Mutating an antibody Fv against a DUF1579 domain-containing protein

Target, the DUF1579 domain-containing protein from Erythrobacteraceae (possibly one domain of it): MTCEPLDLTGQWHGTYTYPRNYGPATPFLATIEDQAGSLFGSIIEPDAFHGSQETMEAAIAGHRAGRSVDFTKTYRGQQFGYENPVDYVGQLSSDGLSVSGVWSLIEHNGTFEMFREISLSAQVEDEASEEVHEALEL

Starting Fv, numbered sequentially along each chain: VH: EVQLVESGGGLVQPGGSLRLSCAASGFTFYYQDMHWVRQAPGKGLEWVASIDPEGDDTYYADSVKGRFTISADTSKNTAYLQMNSLRAEDTAVYYCARGPSGPSGDYKGTFEYWGQGTLVTVSS VL: DIQMTQSPSSLSASVGDRVTITCRASQSVSDDLAWYQQKPGKAPKLLIYSADKLLSGVPSRFSGSRSGTDFTLTISSLQPEDFATYYCQQDKSRPYTFGQGTKVEIK

Predicted structure:
Amino acid sequence: MTCEPLDLTGQWHGTYTYPRNYGPATPFLATIEDQAGSLFGSIIEPDAFHGSQETMEAAIAGHRAGRSVDFTKTYRGQQFGYENPVDYVGQLSSDGLSVSGVWSLIEHNGTFEMFREISLSAQVEDEASEEVHEALEL
Amino acid sequence: EVQLVESGGGLVQPGGSLRLSCAASGFTFYYQDMHWVRQAPGKGLEWVASIDPEGDDTYYADSVKGRFTISADTSKNTAYLQMNSLRAEDTAVYYCARGPSGPSGDYKGTFEYWGQGTLVTVSS
Amino acid sequence: DIQMTQSPSSLSASVGDRVTITCRASQSVSDDLAWYQQKPGKAPKLLIYSADKLLSGVPSRFSGSRSGTDFTLTISSLQPEDFATYYCQQDKSRPYTFGQGTKVEIK
């Protein structure tokens, strides 16, 4: 399976943060489907704000235009402190392996980053192809 | 876990001063307002003061305005209540409290977390 | 200031009883109403926020409702640990105000 440029489909490992340590840095796992720039998916993150052992789940809906990424995270279920959708705006890196940007609410904002890895099969194929190209140049 | 711990209560004469502290642990001191709520012996609950930890916004009940000052030190995860010109009617257990822990919650004055309270007694 | 009037101020009930406590706001507070439980010597504990939303970890026998400016806390089947004082509180506007409390005692 080859990775298409500018396609967000896949599994992403990320963290969102607050300025000046005003909230906990929170890891998350996002599973995204990108259908010609229409983004759908889900996020799973720990309940770092309540210190519980529970996981929080959210839906993703948004858009990608080129490398520009804009999605809304909406938590599923009813949990105090998780009521409002959160807007994420970021940029996909040129290698397609990271997205970084800002999340925002009415009263405050912070930053996020998320990264993906190419599958082992795809990664092995890419590395093998790059080794062949390097050998020809020599 | 999330904890709020008040300290600084005690016995003081009318006209005196006390400074209460509320140390937070189990989370960073976040964008949520911090509040002080008091309860006179055998009585109900009364909101006293609020502070936005990032901004300069402070709010006070009319009964304490001009006498009490709320402040916060986000680097220490601590809120303070400076109480001056104390009166007998200020005798109460003082609780610190804050709203919901969460990335996207409503930041109004609904109090999810409370400390254990510290007793202030104003008596001659 | 918004006044919150609770009734009754106290009640006696047996384990298993259905208990209803009411709270009236002096003006509209929308759904900006919370319910707290307080046991002697302890801090208040949040049960219900936004009028009818149960805080995670609070037993499902607790419920809240609104009709205009009238709010109700219901305990469907009272348990031994539910004997306490209950407060409503509006957070529509400062000063945030509480009802005077309702003490629920064992019969």
């Amino acid at each position: 399976m080859t990775c298409e440029p500018l396609d967000l489909t896949g599994q992403w490992h990320g963290t969102y943060t607050y300025p000046r340590n005003y909230g906990p840095a929170t890891p998350f796992l996002a599973t995204i489907e990108d259908q010609a720039g229409s983004l759908f998916g889900s996020i799973i993150e720990p309940d770092a704000f309540h210190g519980s052992q529970e996981t929080m789940e959210a839906a993703i809906a948004g858009h990608r235009a080129g490398r520009s990424v804009d999605f809304t995270k909406t938590y599923r279920g009813q949990q105090f402190g998780y009521e409002n959708p959160v807007d994420y705006v970021g940029q996909l890196s040129s290698d397609g392996l990271s997205v970084s940007g800002v999340w925002s609410l009415i009263e405050h904002n912070g930053t996020f980053e998320m990264f993906r890895e190419i599958s082992l099969s795809a990664q092995v194929e890419d590395e093998a192809s790059e080794e062949v190209h390097e050998a020809l140049e020599l | 876990e999330v904890q709020l711990v008040e300290s600084g209560g005690g016995l003081v004469q009318p006209g005196g001063s006390l400074r209460l502290s509320c140390a937070a642990s189990g989370f960073t001191f976040y964008y949520q307002d911090m509040h002080w709520v008091r309860q006179a012996p055998g009585k109900g609950l009364e909101w006293v003061a609020s502070i936005d930890p990032e901004g300069d916004d402070t709010y006070y009940a009319d009964s304490v305005k001009g006498r009490f000052t709320i402040s916060a030190d986000t680097s220490k995860n601590t809120a303070y209540l400076q109480m001056n010109s104390l009166r007998a009617e200020d005798t109460a257990v003082y609780y610190c409290a804050r709203g919901p822990s969460g990335p996207s919650g409503d930041y109004k004055g609904t109090f999810e977390y409370w400390g254990q309270g510290t007793l202030v007694t104003v008596s001659s | 200031d918004i006044q919150m009037t609770q009734s009754p101020s106290s009640l006696s009930a047996s384990v298993g009883d259905r208990v209803t406590i009411t709270c009236r706001a002096s003006q509209s507070v929308s759904d900006d109403l919370a319910w707290y439980q307080q046991k002697p010597g302890k801090a208040p504990k949040l049960l219900i926020y936004s009028a009818d939303k149960l805080l995670s970890g609070v037993p499902s026998r607790f419920s809240g409702s609104r009709s205009g400016t009238d709010f109700t806390l219901t305990i469907s089947s009272l348990q031994p640990e539910d004997f306490a004082t209950y407060y409503c509180q509006q957070d529509k506007s400062r000063p945030y105000t509480f009802g005077q409390g309702t003490k629920v005692e064992i019969k």

All structures and effects below are computed, and none has been confirmed by experiment.

Step 1. The mutations are heavy-chain Phe29Gln, Tyr30Asp and Gly102Thr, and light-chain Tyr49Met. Phe29 has no steady contact, Tyr30 rests on target Tyr22, Gly102 grazes target Phe49, Gly81 and Tyr82, and Tyr49 grips target Phe80. Predicted verdict: a loss. The model cannot place this variant reliably, perhaps because two contacting rings are gone.

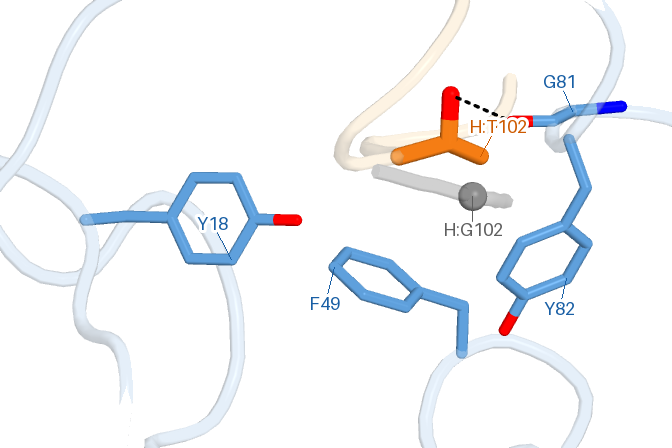
Heavy-chain Gly102Thr, old residue gray and new orange, with target Tyr18, Phe49, Gly81 and Tyr82 in blue. Only one of the repeated predictions is pictured each time, with dashes for its possible hydrogen bonds; some don't hold up in repeat predictions, and the text doesn't count them.

Step 2. Heavy-chain Glu54Trp replaces a contact with target Arg20, and Gly105Ala alters a residue backbone-bonded to target Gly81. Put simply, the pair is predicted to tighten binding, and it becomes the baseline. Trp54 touches both Arg20 and target Tyr22, while Ala105 keeps its bond. The broad indole may suit this aromatic patch, though neither mutation is tested alone.

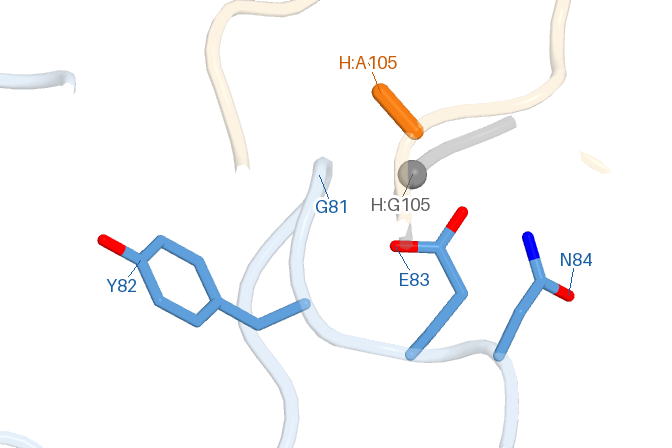
Heavy-chain Gly105Ala beside target Gly81, Tyr82, Glu83 and Asn84.

Step 3. Heavy-chain Phe29Tyr, Pro53Leu and Asp106Lys accompany light-chain Ser30Asp. Phe29 and Ser30 lack steady contacts, Pro53 touches target Tyr22, and Asp106 sits near the like-charged target Glu107. In this variant, predicted binding is much stronger, and all four carry forward. Tyr29 lies against target Gly23, Pro24 and Phe49, and Lys106 against target Glu83. Leu53 only brushes Tyr22, and Asp30 stays clear. New ring packing and relieved repulsion are plausible contributors.

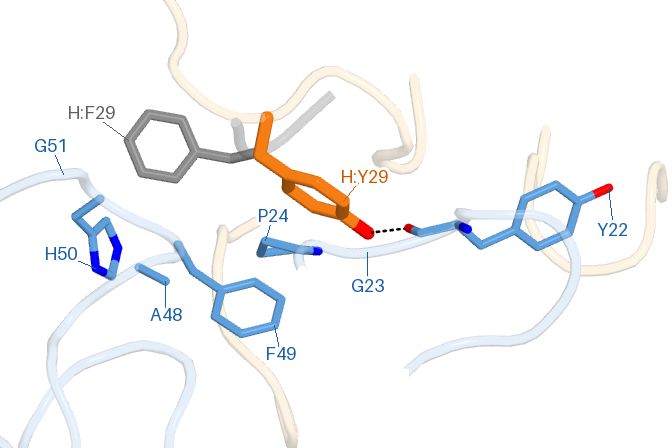
Heavy-chain Phe29Tyr near target Gly23, Pro24 and Phe49.

Step 4. Heavy-chain Ser104Tyr alters a residue hydrogen-bonded to the backbone of target Gly81, Glu83 and Asn84; Glu112Ser shortens one resting on target Phe80. Predicted verdict: a large loss. Ser112 still touches Phe80. Tyr104 reaches target Tyr16, Tyr18 and Tyr75 but drops the Gly81 bond, so its bulk may unseat the CDR-H3 loop.

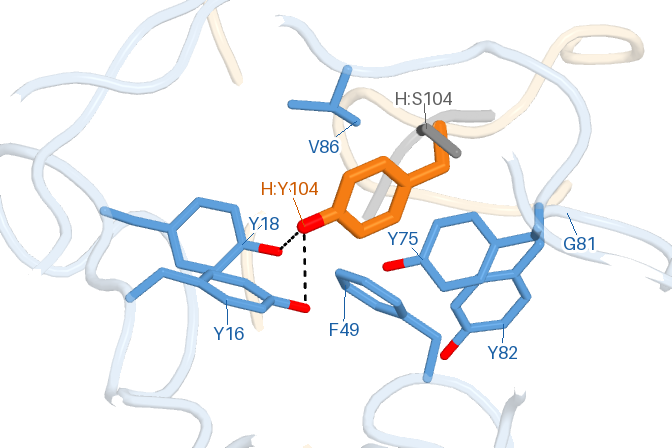
Heavy-chain Ser104Tyr among target Tyr16, Tyr18, Tyr75 and Tyr82.

Step 5. Heavy-chain Trp54Tyr, Ser104Asn and Thr110Arg join light-chain Lys53Ser. The old residues contact, respectively, the target's Tyr18 and Tyr22 patch, its Gly81–Asn84 backbone, its Phe80 and its Gln78. Put simply, expected binding is much weaker. No dependable pose emerges, and with four contacts altered, the cause is unresolved.

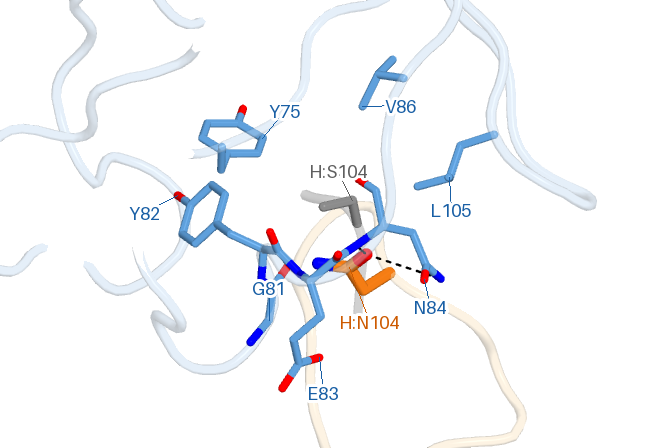
Heavy-chain Ser104Asn near target Gly81, Glu83, Asn84 and Leu105.

Step 6. Heavy-chain Tyr31His changes a ring touching target Tyr22, and Gly102Ser adds a side chain beside target Phe49. In this variant, modelled binding is weaker than the baseline's. His31 has no steady partner. Ser102 meets Phe49 and hydrogen-bonds to target Gly81, but neighboring Ser101 and Pro103 lose packing on target His50 and Tyr16. The loop may need glycine's compactness.

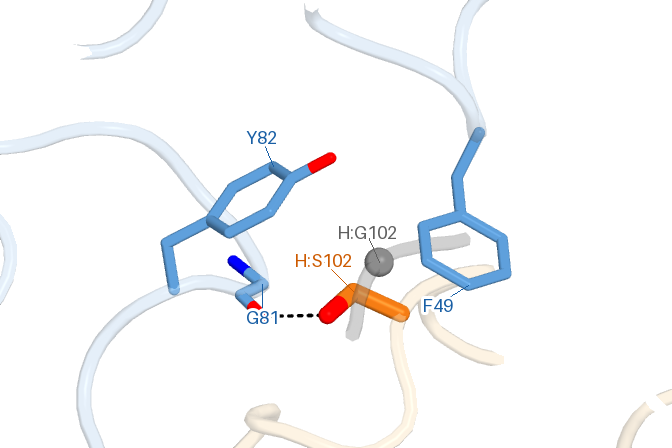
Heavy-chain Gly102Ser with target Phe49, Gly81 and Tyr82.

Step 7. The heavy-chain mutations are Thr28Ser, Tyr29Asp, Gly102Arg and Ala105Pro. Thr28, Tyr29 and Gly102 border target Phe49, and Ala105 bonds to target Gly81 and Asn84. Predicted verdict: a large loss. The pose shifts, Ser28 and Asp29 barely reach the target, and Arg102 presses on Phe49. Pro105 moves toward target Leu105; lacking an amide hydrogen, it probably cannot sustain the backbone pairing.

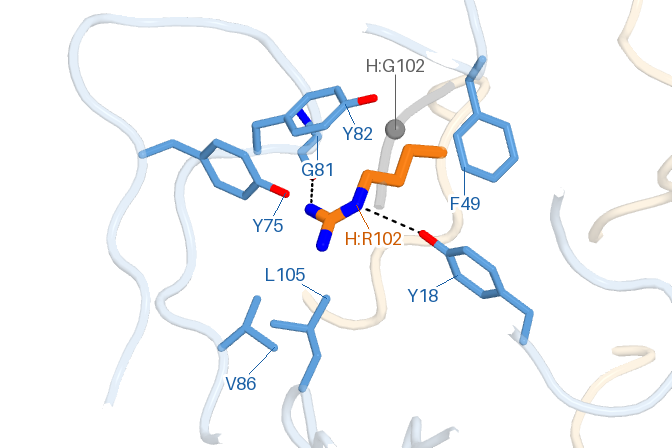
Heavy-chain Gly102Arg near target Phe49, Gly81 and Tyr82.

Step 8. Heavy-chain Tyr31His and Trp54Asp replace rings on target Tyr22, while Gly102Tyr and Ser104His enlarge residues beside target Gly81. Put simply, the predicted grip loosens. His31 touches target Asn21, Asp54 forms a salt bridge with target Arg20, and Tyr102 and His104 meet target aromatics. These contacts apparently cannot offset the lost indole packing or rearranged loop.

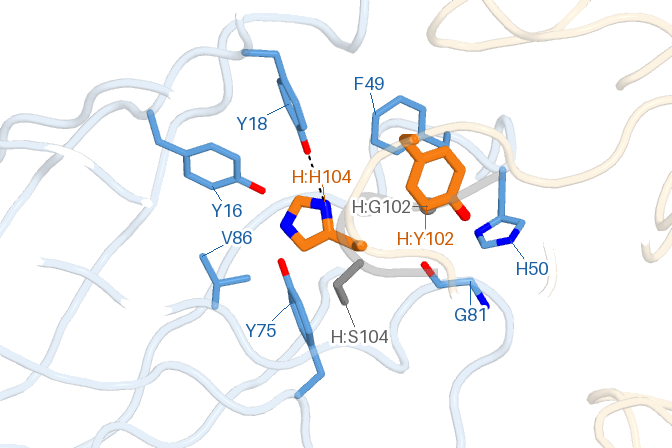
Heavy-chain Ser104His and Gly102Tyr among target Tyr16, Tyr18, Phe49 and Tyr75.

Step 9. Heavy-chain Tyr31Phe alters a contact with target Tyr22, and Ser104His, Ala105Val and Lys106Glu alter residues bonded along target Gly81–Asn84. In this variant, computed binding falls far below the baseline. Phe31 disengages, His104 reaches target Lys73, Val105 loses its backbone bonds, and Glu106 approaches target Glu107. Disrupted pairing and renewed repulsion probably both hurt.

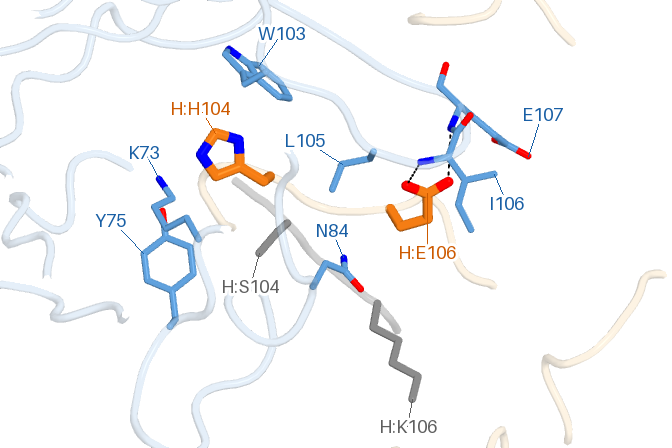
Heavy-chain Ser104His and Lys106Glu near target Lys73, Tyr75, Asn84 and Glu107.

Step 10. Heavy-chain Pro100Val alone replaces a residue resting on target Phe80. Predicted verdict: a large loss. Val100 still touches Phe80, but heavy-chain Ser101 loses packing on target His50, and light-chain Lys53 leaves target Gln78. Proline's rigidity likely holds the loop in shape.

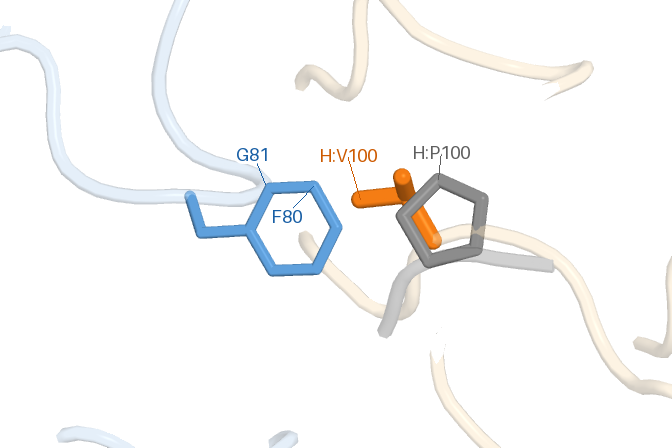
Heavy-chain Pro100Val beside target Phe80 and Gly81.

Step 11. Heavy-chain Tyr31Ser, Asp56Trp and Ser104Val accompany light-chain Tyr49Glu. Tyr31 touches target Tyr22, Asp56 has no steady partner, Ser104 bonds to target Asn84, and Tyr49 to target Gln78 and Phe80. Put simply, predicted binding weakens sharply. The pose is too uncertain to read, though losing the serine hydroxyl and light-chain ring could matter.

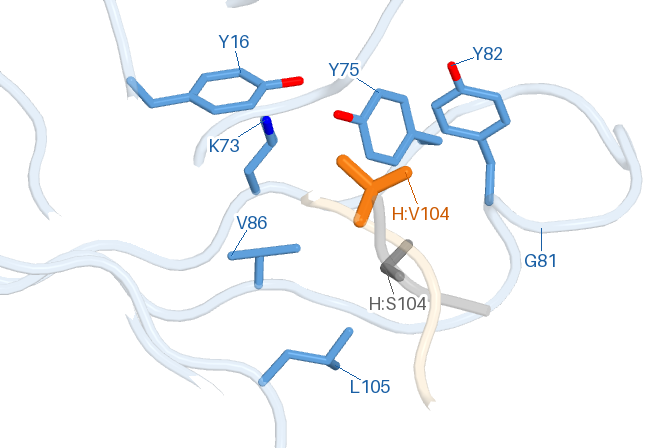
Heavy-chain Ser104Val near target Tyr75, Gly81, Tyr82 and Leu105.

Step 12. Heavy-chain Gly102Asn and Pro103Val change the loop where glycine skims target Phe49 and proline nestles among target Tyr16, Phe49, Tyr75 and Tyr82. In this variant, expected binding is far weaker than the baseline's. Asn102 bonds to target Gly81, while Val103 shifts toward target Trp103 and Leu105. The Gly-Pro turn probably fits the aromatic pocket better.

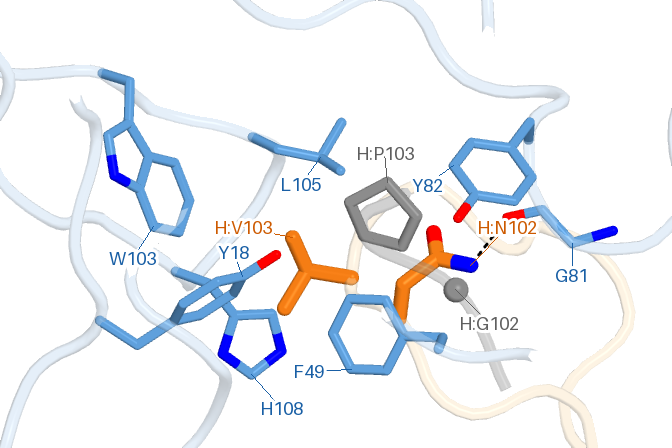
Heavy-chain Pro103Val and Gly102Asn near target Phe49, Tyr82, Trp103 and Leu105.

Step 13. Heavy-chain Tyr31Val alone removes a ring touching target Tyr22. Predicted verdict: a gain, and a new baseline. Val31 makes no steady contact, but heavy-chain Tyr29 and Tyr30 now meet target Asn21, Tyr30 through a backbone hydrogen bond. Valine may let CDR-H1 settle closer; earlier substitutions here came with other mutations that could mask such a benefit.

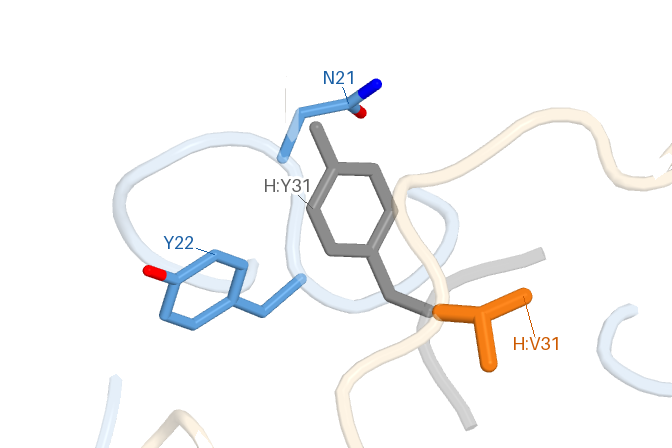
Heavy-chain Tyr31Val beside target Asn21 and Tyr22.

Step 14. Heavy-chain Lys106His replaces a contact with target Glu83, and Tyr113Ser a faint one with target His50. Put simply, the pair is predicted to bind much less tightly. His106 moves to target Ile106, Ser113 has no steady partner, and heavy-chain Tyr29 loses several contacts. Mostly uncharged histidine may suit the acidic surroundings less than lysine.

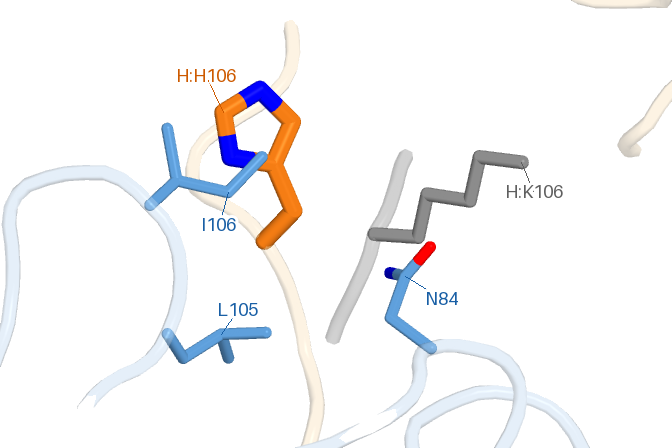
Heavy-chain Lys106His near target Asn84, Leu105 and Ile106, with the old binder laid onto the new pose.

Step 15. Heavy-chain Tyr29Arg replaces a ring spanning target Asn21–Pro24 and Phe49; Ser101Asp alters a residue against target Phe49 and His50. In this variant, modelled binding is weaker than the baseline's. Arg29 only grazes Asn21, and Asp101 keeps just its backbone bond to His50. Charged groups seem poor substitutes for close packing around Phe49.

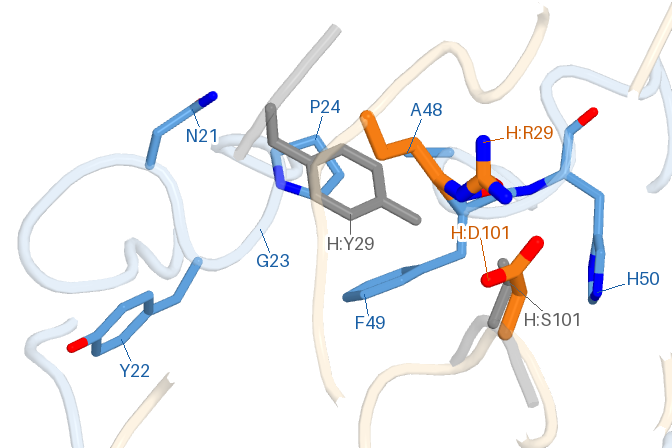
Heavy-chain Tyr29Arg and Ser101Asp near target Asn21, Pro24, Phe49 and His50.

Step 16. Heavy-chain Tyr107Gln alone replaces a ring lying on target Phe80 and Glu83. Predicted verdict: a large loss. Gln107 scarcely reaches Phe80, and CDR-H1 contacts with target Asn21 also lapse. The ring likely both covers Phe80 and steadies the pose.

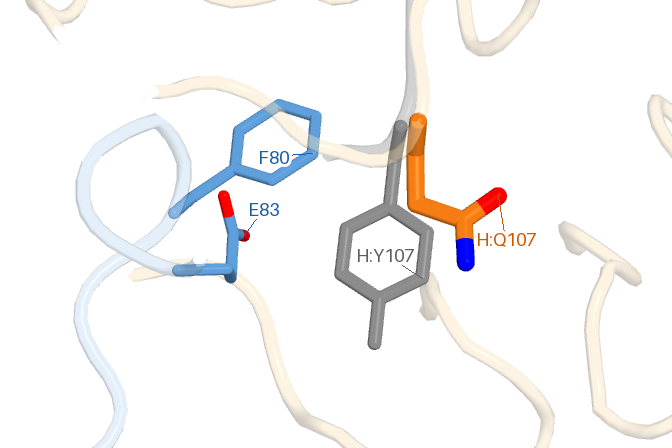
Heavy-chain Tyr107Gln beside target Phe80 and Glu83.

The best design is the step 13 baseline, which also carries the mutations of steps 2 and 3. It has a confidently modelled interface and is predicted to bind far better than the start: VH: EVQLVESGGGLVQPGGSLRLSCAASGFTYYVQDMHWVRQAPGKGLEWVASIDLWGDDTYYADSVKGRFTISADTSKNTAYLQMNSLRAEDTAVYYCARGPSGPSAKYKGTFEYWGQGTLVTVSS VL: DIQMTQSPSSLSASVGDRVTITCRASQSVDDDLAWYQQKPGKAPKLLIYSADKLLSGVPSRFSGSRSGTDFTLTISSLQPEDFATYYCQQDKSRPYTFGQGTKVEIK

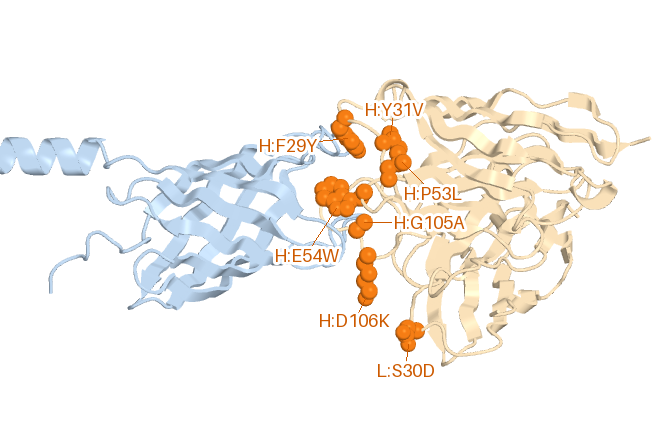
The final complex, target pale blue and binder pale orange, with side chains that differ from the start as orange spheres.

The predictions favor a compact CDR-H3, with heavy-chain Pro103 in the target's aromatic pocket and small residues at 104 and 105 pairing with the target's Gly81–Asn84 backbone. Target Phe80 wants nonpolar cover, here from heavy-chain Pro100 and Tyr107 and light-chain Tyr49. Around target Tyr22, the favored heavy chain has tyrosine at 29, tryptophan at 54 and valine at 31, and near target Glu83 and Glu107 it has lysine at 106. The clearest single-mutation evidence supports Val31, Pro100 and Tyr107. The predictions argue against replacing either loop proline, putting charge at heavy-chain 29 or acid at 106, and enlarging Gly102 or Ser104, whose replacements appear only in losing combinations, even when they add contacts.